The target was the bacterial Aminoacyl carrier protein 1.

Target sequence: MTPETRITAVVVRQLKERSITRAIGPGDDLREAGLSSMDMLNLVLAIEAEFDLTIPESGITPANFRCIAAISDLVGALLERT

Starting nanobody, numbered sequentially along the chain: EVQLQASGGGLVQPGGSLRLSCAASGITDDLWLMSWYRQAPGKQREVVATILNPASMFYQDSVEGRFTISRDMAKNTVYLQMNSLKPEDTAVYFCNAEDRRGGDGDYWGQGTQVTVSS

Predicted starting complex, target first:
Amino acid sequence: MTPETRITAVVVRQLKERSITRAIGPGDDLREAGLSSMDMLNLVLAIEAEFDLTIPESGITPANFRCIAAISDLVGALLERT
Amino acid sequence: EVQLQASGGGLVQPGGSLRLSCAASGITDDLWLMSWYRQAPGKQREVVATILNPASMFYQDSVEGRFTISRDMAKNTVYLQMNSLKPEDTAVYFCNAEDRRGGDGDYWGQGTQVTVSS
């Protein structure tokens, strides 16, 4: 599975936990889709667990976690450095 | 060993402001997530705000827009600026720090009482 597909599954699971059923595209802002501030922290942790990664603190930014595409870019870059 | 010292609590009227401080001392190199929790009488302790770095802050929905968490890396101190305080914010507030590499788990400070009463 591609990193983007795996990231999408993580995001969709969190959206379902908030009872959010709308379709979500790779560029859609996750806070505007309904994830709370604490949901975004949980998302960071879930992405680390999904990919067995330690994301540098400098990489944990609102911009990098704004949408699925941004998270995919971050994860892709981190995976290439291994 | 890490020790956390929380301070700054007090009694204020609704609409007032307080600033909490949490100073970390000891071997702090591995700390990464620092948080404020609160516990009201008869309720479970709940997370209020978490900070990783000055650009990455996370808040409980009920306090977002009113509370601001910040961190002074040079002083190893985390702050919680609490504005527009409400009676429901009344609780004992605790600071917490998590060790990134695992091992001994997380660290807790002693609580500081915040009371919001007319």

All structures and binding effects described here were computed, and none came from an experiment.

The first mutant combined L52I and F58Q in CDR2, and its predicted binding was much weaker than that of the parent, the best design so far. Binder L52 had rested against target I60, while the F58 ring lay across target S37, M38, M40 and L41. The mutant had no reliable bound structure. Polar glutamine was probably a poor cover for that largely greasy patch, though the two changes could not be separated.

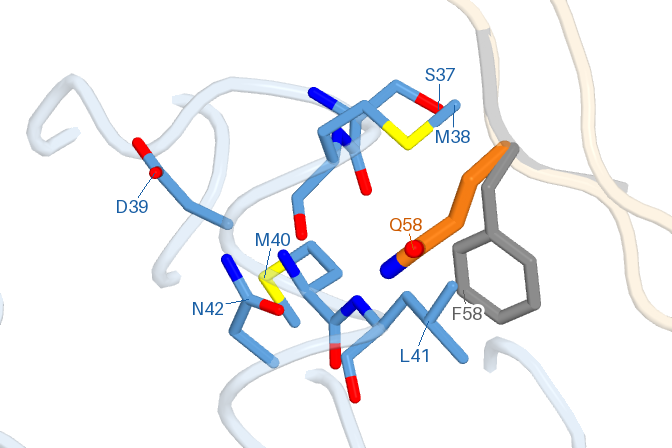
F58Q beside target S37, M38, M40 and L41, with the old side chain gray, the new one orange and target residues blue. Throughout, dashed lines are the polar contacts of just the one model drawn; the discussion ignores those that don't recur across predictions.

L52E with N53R was predicted to impair binding severely. In the parent, L52 touched target I60 and N53 hydrogen-bonded to the backbone of target E57. No dependable complex emerged, possibly because a carboxylate is costly to bury against isoleucine, or because arginine was too long for the asparagine's space.

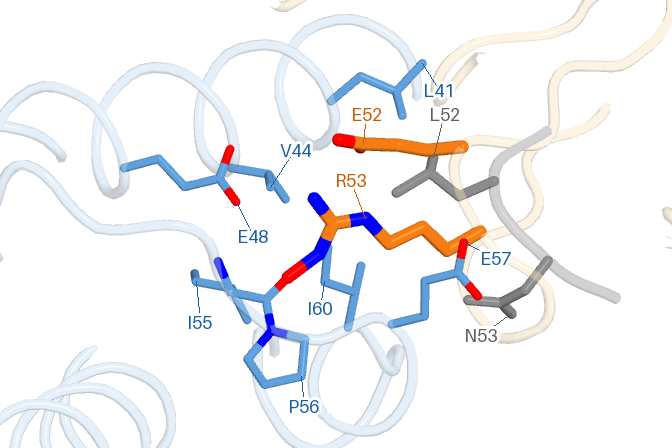
L52E and N53R near target L41, V44, E57 and I60.

S56A alone was predicted to be tolerated, leaving binding about the same. The serine's hydrogen bond to the backbone of target I60 gave way to nonpolar contact between alanine and that same residue, suggesting that the hydroxyl was dispensable. The parent was kept.

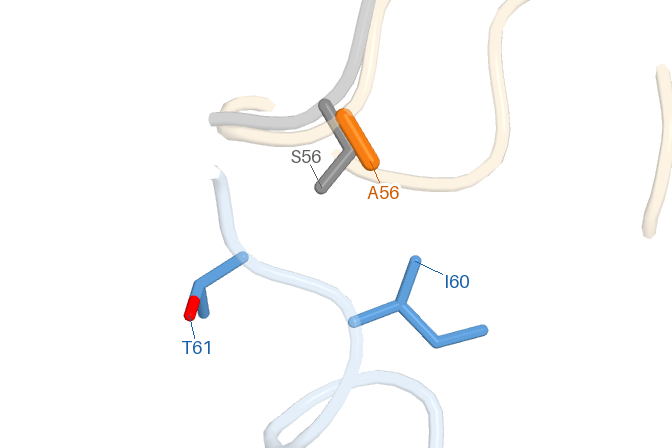
S56A next to target I60 and T61.

With L33G and F58V, the modelled interaction got far weaker. Binder L33, in CDR1, had only grazed target L41, whereas F58 had covered the patch around target M38. The mutant could not be placed with confidence. Valine is hydrophobic but may have been too short, and glycine may also have loosened CDR1.

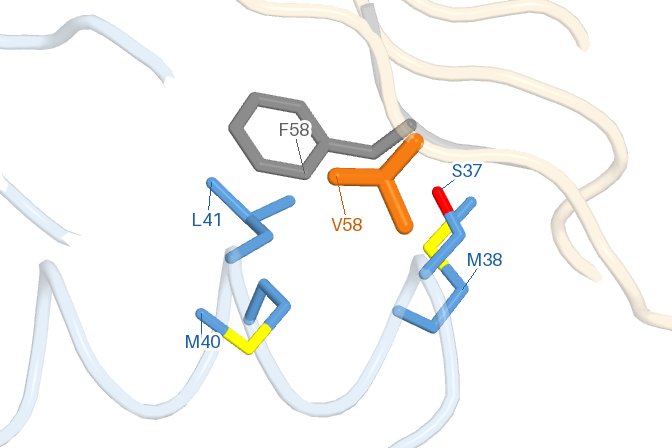
F58V facing target S37, M38, M40 and L41.

Pairing L52V with F58T was expected to reduce affinity sharply. Both changes put shorter, beta-branched side chains where the parent reached target I60 and the M38 patch. Lost nonpolar contact was a plausible cause, but there was no trustworthy structure to check.

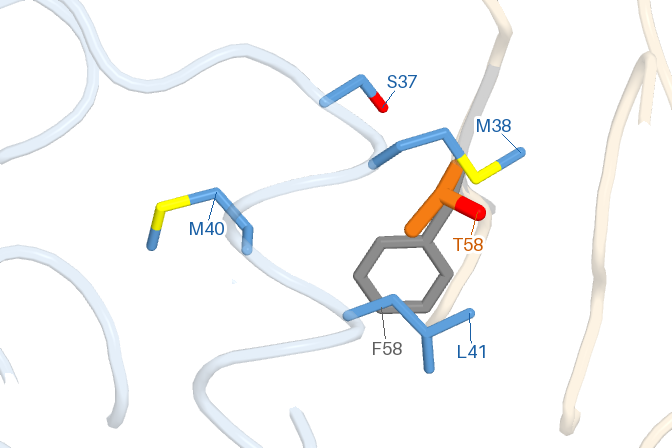
F58T with target S37, M38, M40 and L41.

F58H by itself was predicted to be very damaging. Histidine kept an aromatic ring where phenylalanine had met the target's methionines and L41, yet no clear binding mode remained. This isolated position 58 and suggested that a smaller, more polar ring could not do the job.

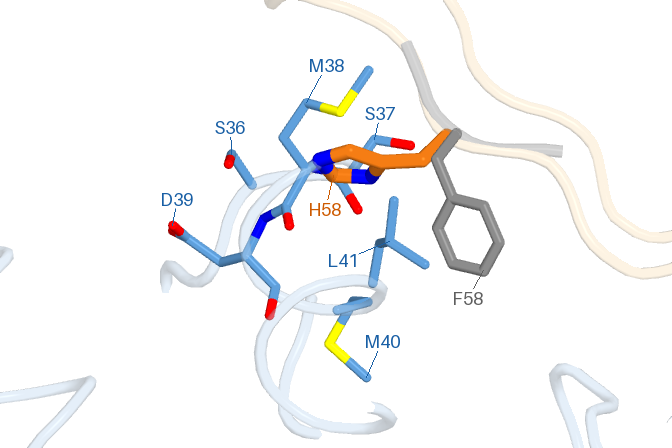
F58H alongside the target stretch from S36 to L41.

Next came T50V with F58L, for which predicted binding was much weaker. Binder T50 and F58 had both leaned on target L41, and the mutant found no convincing position. Leucine preserved hydrophobicity but not the broad, flat ring, so shape may have mattered too, although losing the threonine hydroxyl could have contributed.

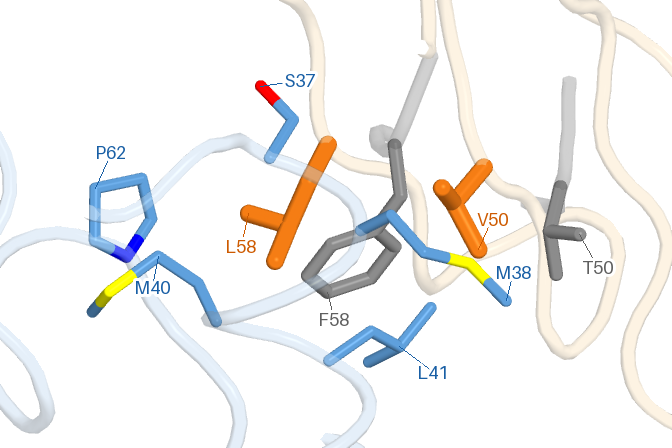
T50V and F58L among target S37, M38, M40, L41 and P62.

L31K with R100N was predicted to impair binding greatly. Binder L31 had no consistent partner, but R100 in CDR3 formed a salt bridge with target E48 and a hydrogen bond to the backbone of target I55. The new contacts were unresolved. Short, neutral asparagine could not have kept the salt bridge, making it the likelier cause.

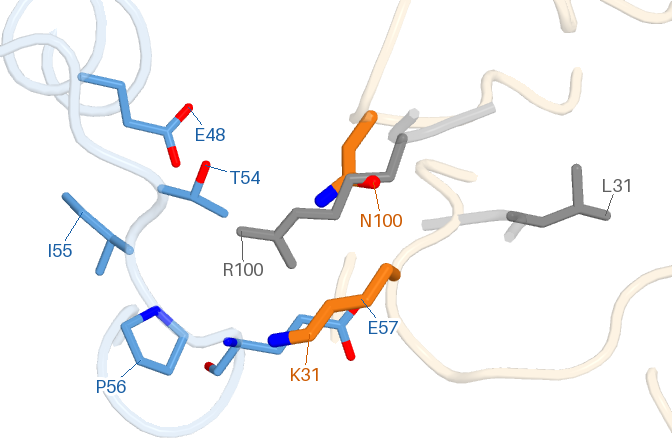
L31K and R100N near target E48, T54, I55 and E57.

The modelled interaction became much weaker with T50Y and S56N. The parent's small side chains had fitted against target L41 and the I60 backbone, respectively. Larger ones, especially tyrosine, may have crowded the interface, though the mutant's placement was too uncertain to show this.

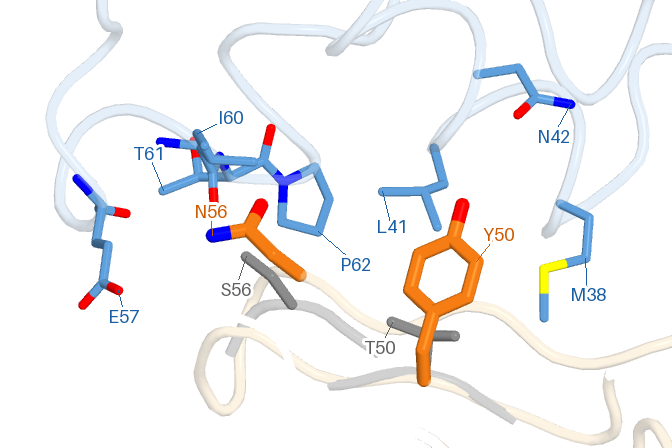
T50Y and S56N with target M38, L41, I60 and P62.

N53G was predicted to improve binding greatly, and this mutant became the parent. The asparagine's hydrogen bond to the target E57 backbone disappeared, and glycine hardly reached that residue. Binder P54 now settled against E57, while binder W32 lost contact with target L45. Removing the side chain, or allowing new backbone angles, probably let CDR2 sit more comfortably.

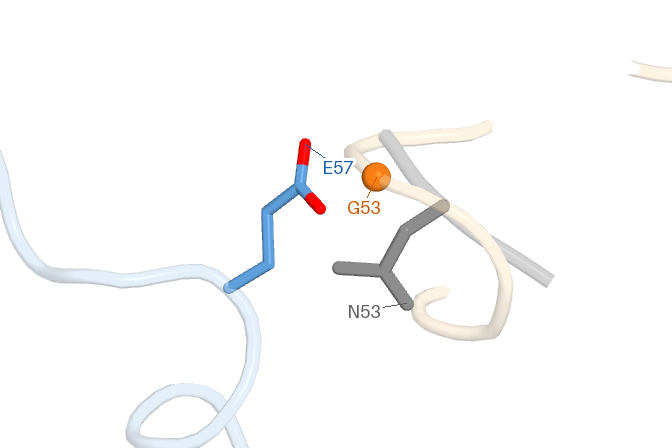
N53G beside target E57.

On that background, Y59F with R100Q was expected to reduce affinity steeply. Binder Y59 had hydrogen-bonded to target S37 through its own backbone, which phenylalanine could in principle still do. Glutamine, however, removed the charge that paired with target E48. That pointed tentatively to position 100, as no credible complex was obtained.

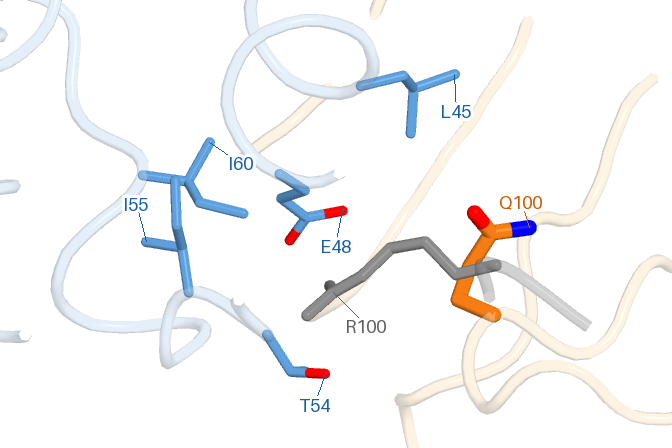
R100Q near target L45, E48, T54 and I55.

L52I with P54A gave stronger predicted binding, and both changes were carried forward. Isoleucine kept the leucine's contact with target I60. Where proline had simply pressed against target E57, the backbones of binder A54 and A55 now hydrogen-bonded to it. Replacing proline frees a backbone NH and relaxes the loop, which could explain the gain, but neither change was tested alone. The result also suggested that F58Q had been the main problem in the first mutant.

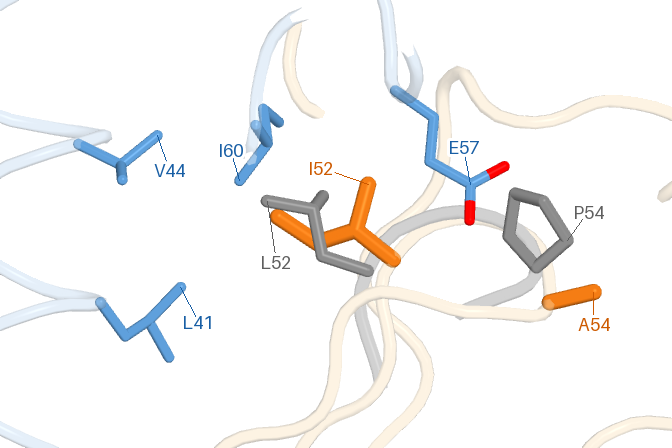
L52I and P54A with target L41, V44, E57 and I60.

The single change R100I was predicted to be highly damaging. Isoleucine could supply neither the salt bridge to target E48 nor the side-chain hydrogen bond to the target I55 backbone, and the binder no longer had a well-defined placement. Along with the asparagine and glutamine mutants, this argued for a long, positively charged donor here.

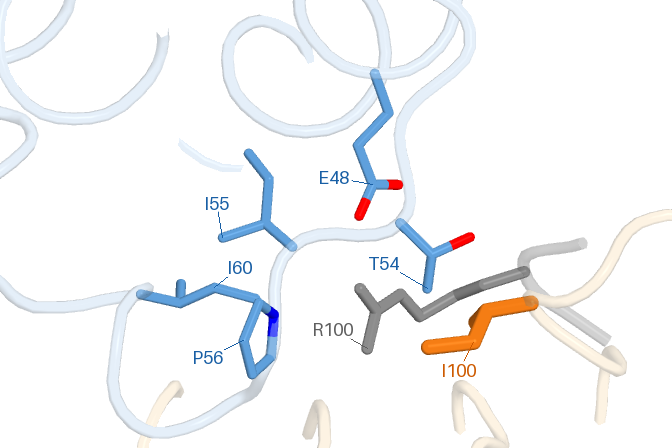
R100I facing target E48, T54, I55 and P56.

For L33W with S56M, predicted binding was weaker, so the parent stayed. Binder L33 had been touching target L45, and tryptophan spread over target L41, V44, L45 and I60. Methionine lost the serine's hydrogen bond but contacted target I60, T61 and P62. Meanwhile, binder A54 and A55 lost their backbone bonds to target E57, and F58 came away from target S37. The added bulk seemed to gain nonpolar contact at the cost of displacing CDR2.

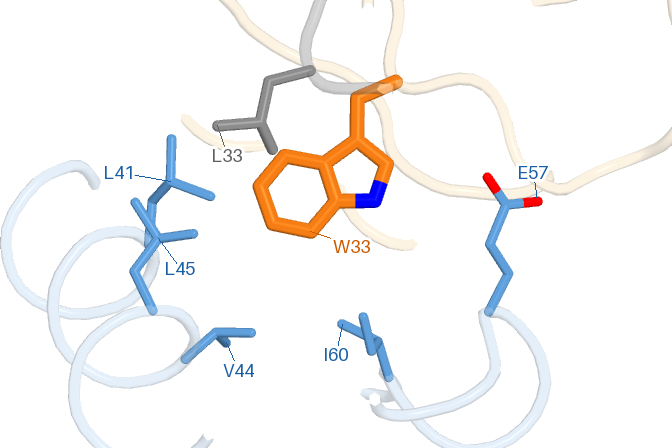
L33W among target L41, V44, L45, E57 and I60.

Combining L31H and Y59L made the modelled interaction far weaker. In the parent, L31 only brushed target T54, and Y59 bonded to target S37 through its backbone. Those contacts did not explain so large a loss, and the mutant gave no reliable structure to inspect.

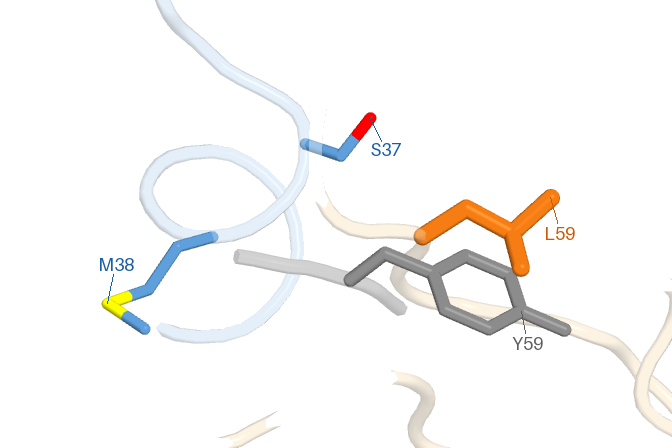
Y59L next to target S37 and M38.

A55T with S56A was expected to enhance affinity, and the pair joined the parent. Threonine kept the backbone bond to target E57 and added both a side-chain hydrogen bond and close packing with it. Alanine gave up the serine's bond to target I60 but stayed against that residue. Since S56A alone had been neutral, threonine was the likelier source of the gain, although that earlier test used a different parent.

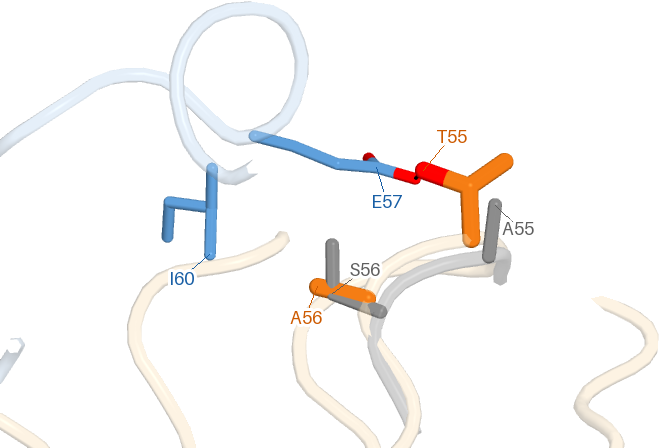
A55T and S56A beside target E57 and I60.

A56L with Y59M was predicted to weaken binding drastically. Binder A56 had sat against target I60, and the Y59 backbone had bonded to target S37. No firm bound arrangement remained. Leucine may have been too bulky, or the tyrosine ring may have supported the binder's local structure, but the contacts could not settle which.

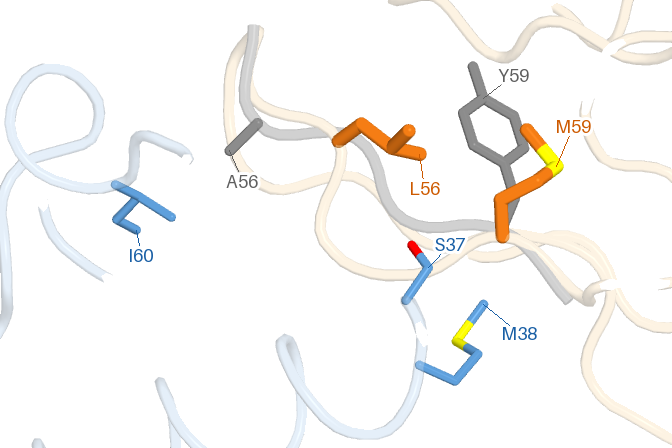
A56L and Y59M with target S37, M38 and I60.

The best design overall carried L52I, N53G, P54A, A55T and S56A, all in CDR2, and its predicted binding was much stronger than that of the starting nanobody.

Final sequence: EVQLQASGGGLVQPGGSLRLSCAASGITDDLWLMSWYRQAPGKQREVVATIIGATAMFYQDSVEGRFTISRDMAKNTVYLQMNSLKPEDTAVYFCNAEDRRGGDGDYWGQGTQVTVSS

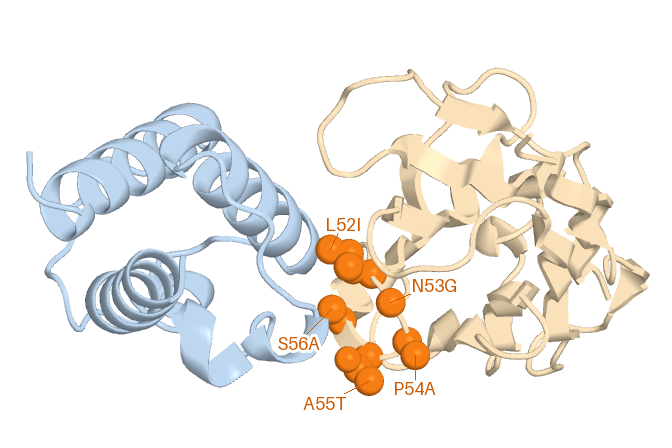
The whole final complex, with the target pale blue, the binder pale orange and side chains that differ from the start as orange spheres.

Against this target, the predictions favored a hydrophobic center held by polar contacts. The center was binder F58 on target S37, M38, M40 and L41. Around it, modest side chains covered the rest: binder V47 on target M38, T50 on L41, L33 on L45, and I52 and A56 on I60. The clearest polar requirement was binder R100, reaching target E48 and the I55 backbone. The final model also paired binder E64 with target R31 and binder R101 with target D52, though neither position was varied.

In CDR2, the predictions preferred glycine at 53, alanine at 54 and threonine at 55, which together offered backbone groups and a hydroxyl to target E57. They disfavored every mutant that replaced F58 or R100, and those that put large side chains at 33, 50 or 56. They also leaned toward keeping Y59, although the evidence on both bulk and Y59 came only from paired changes.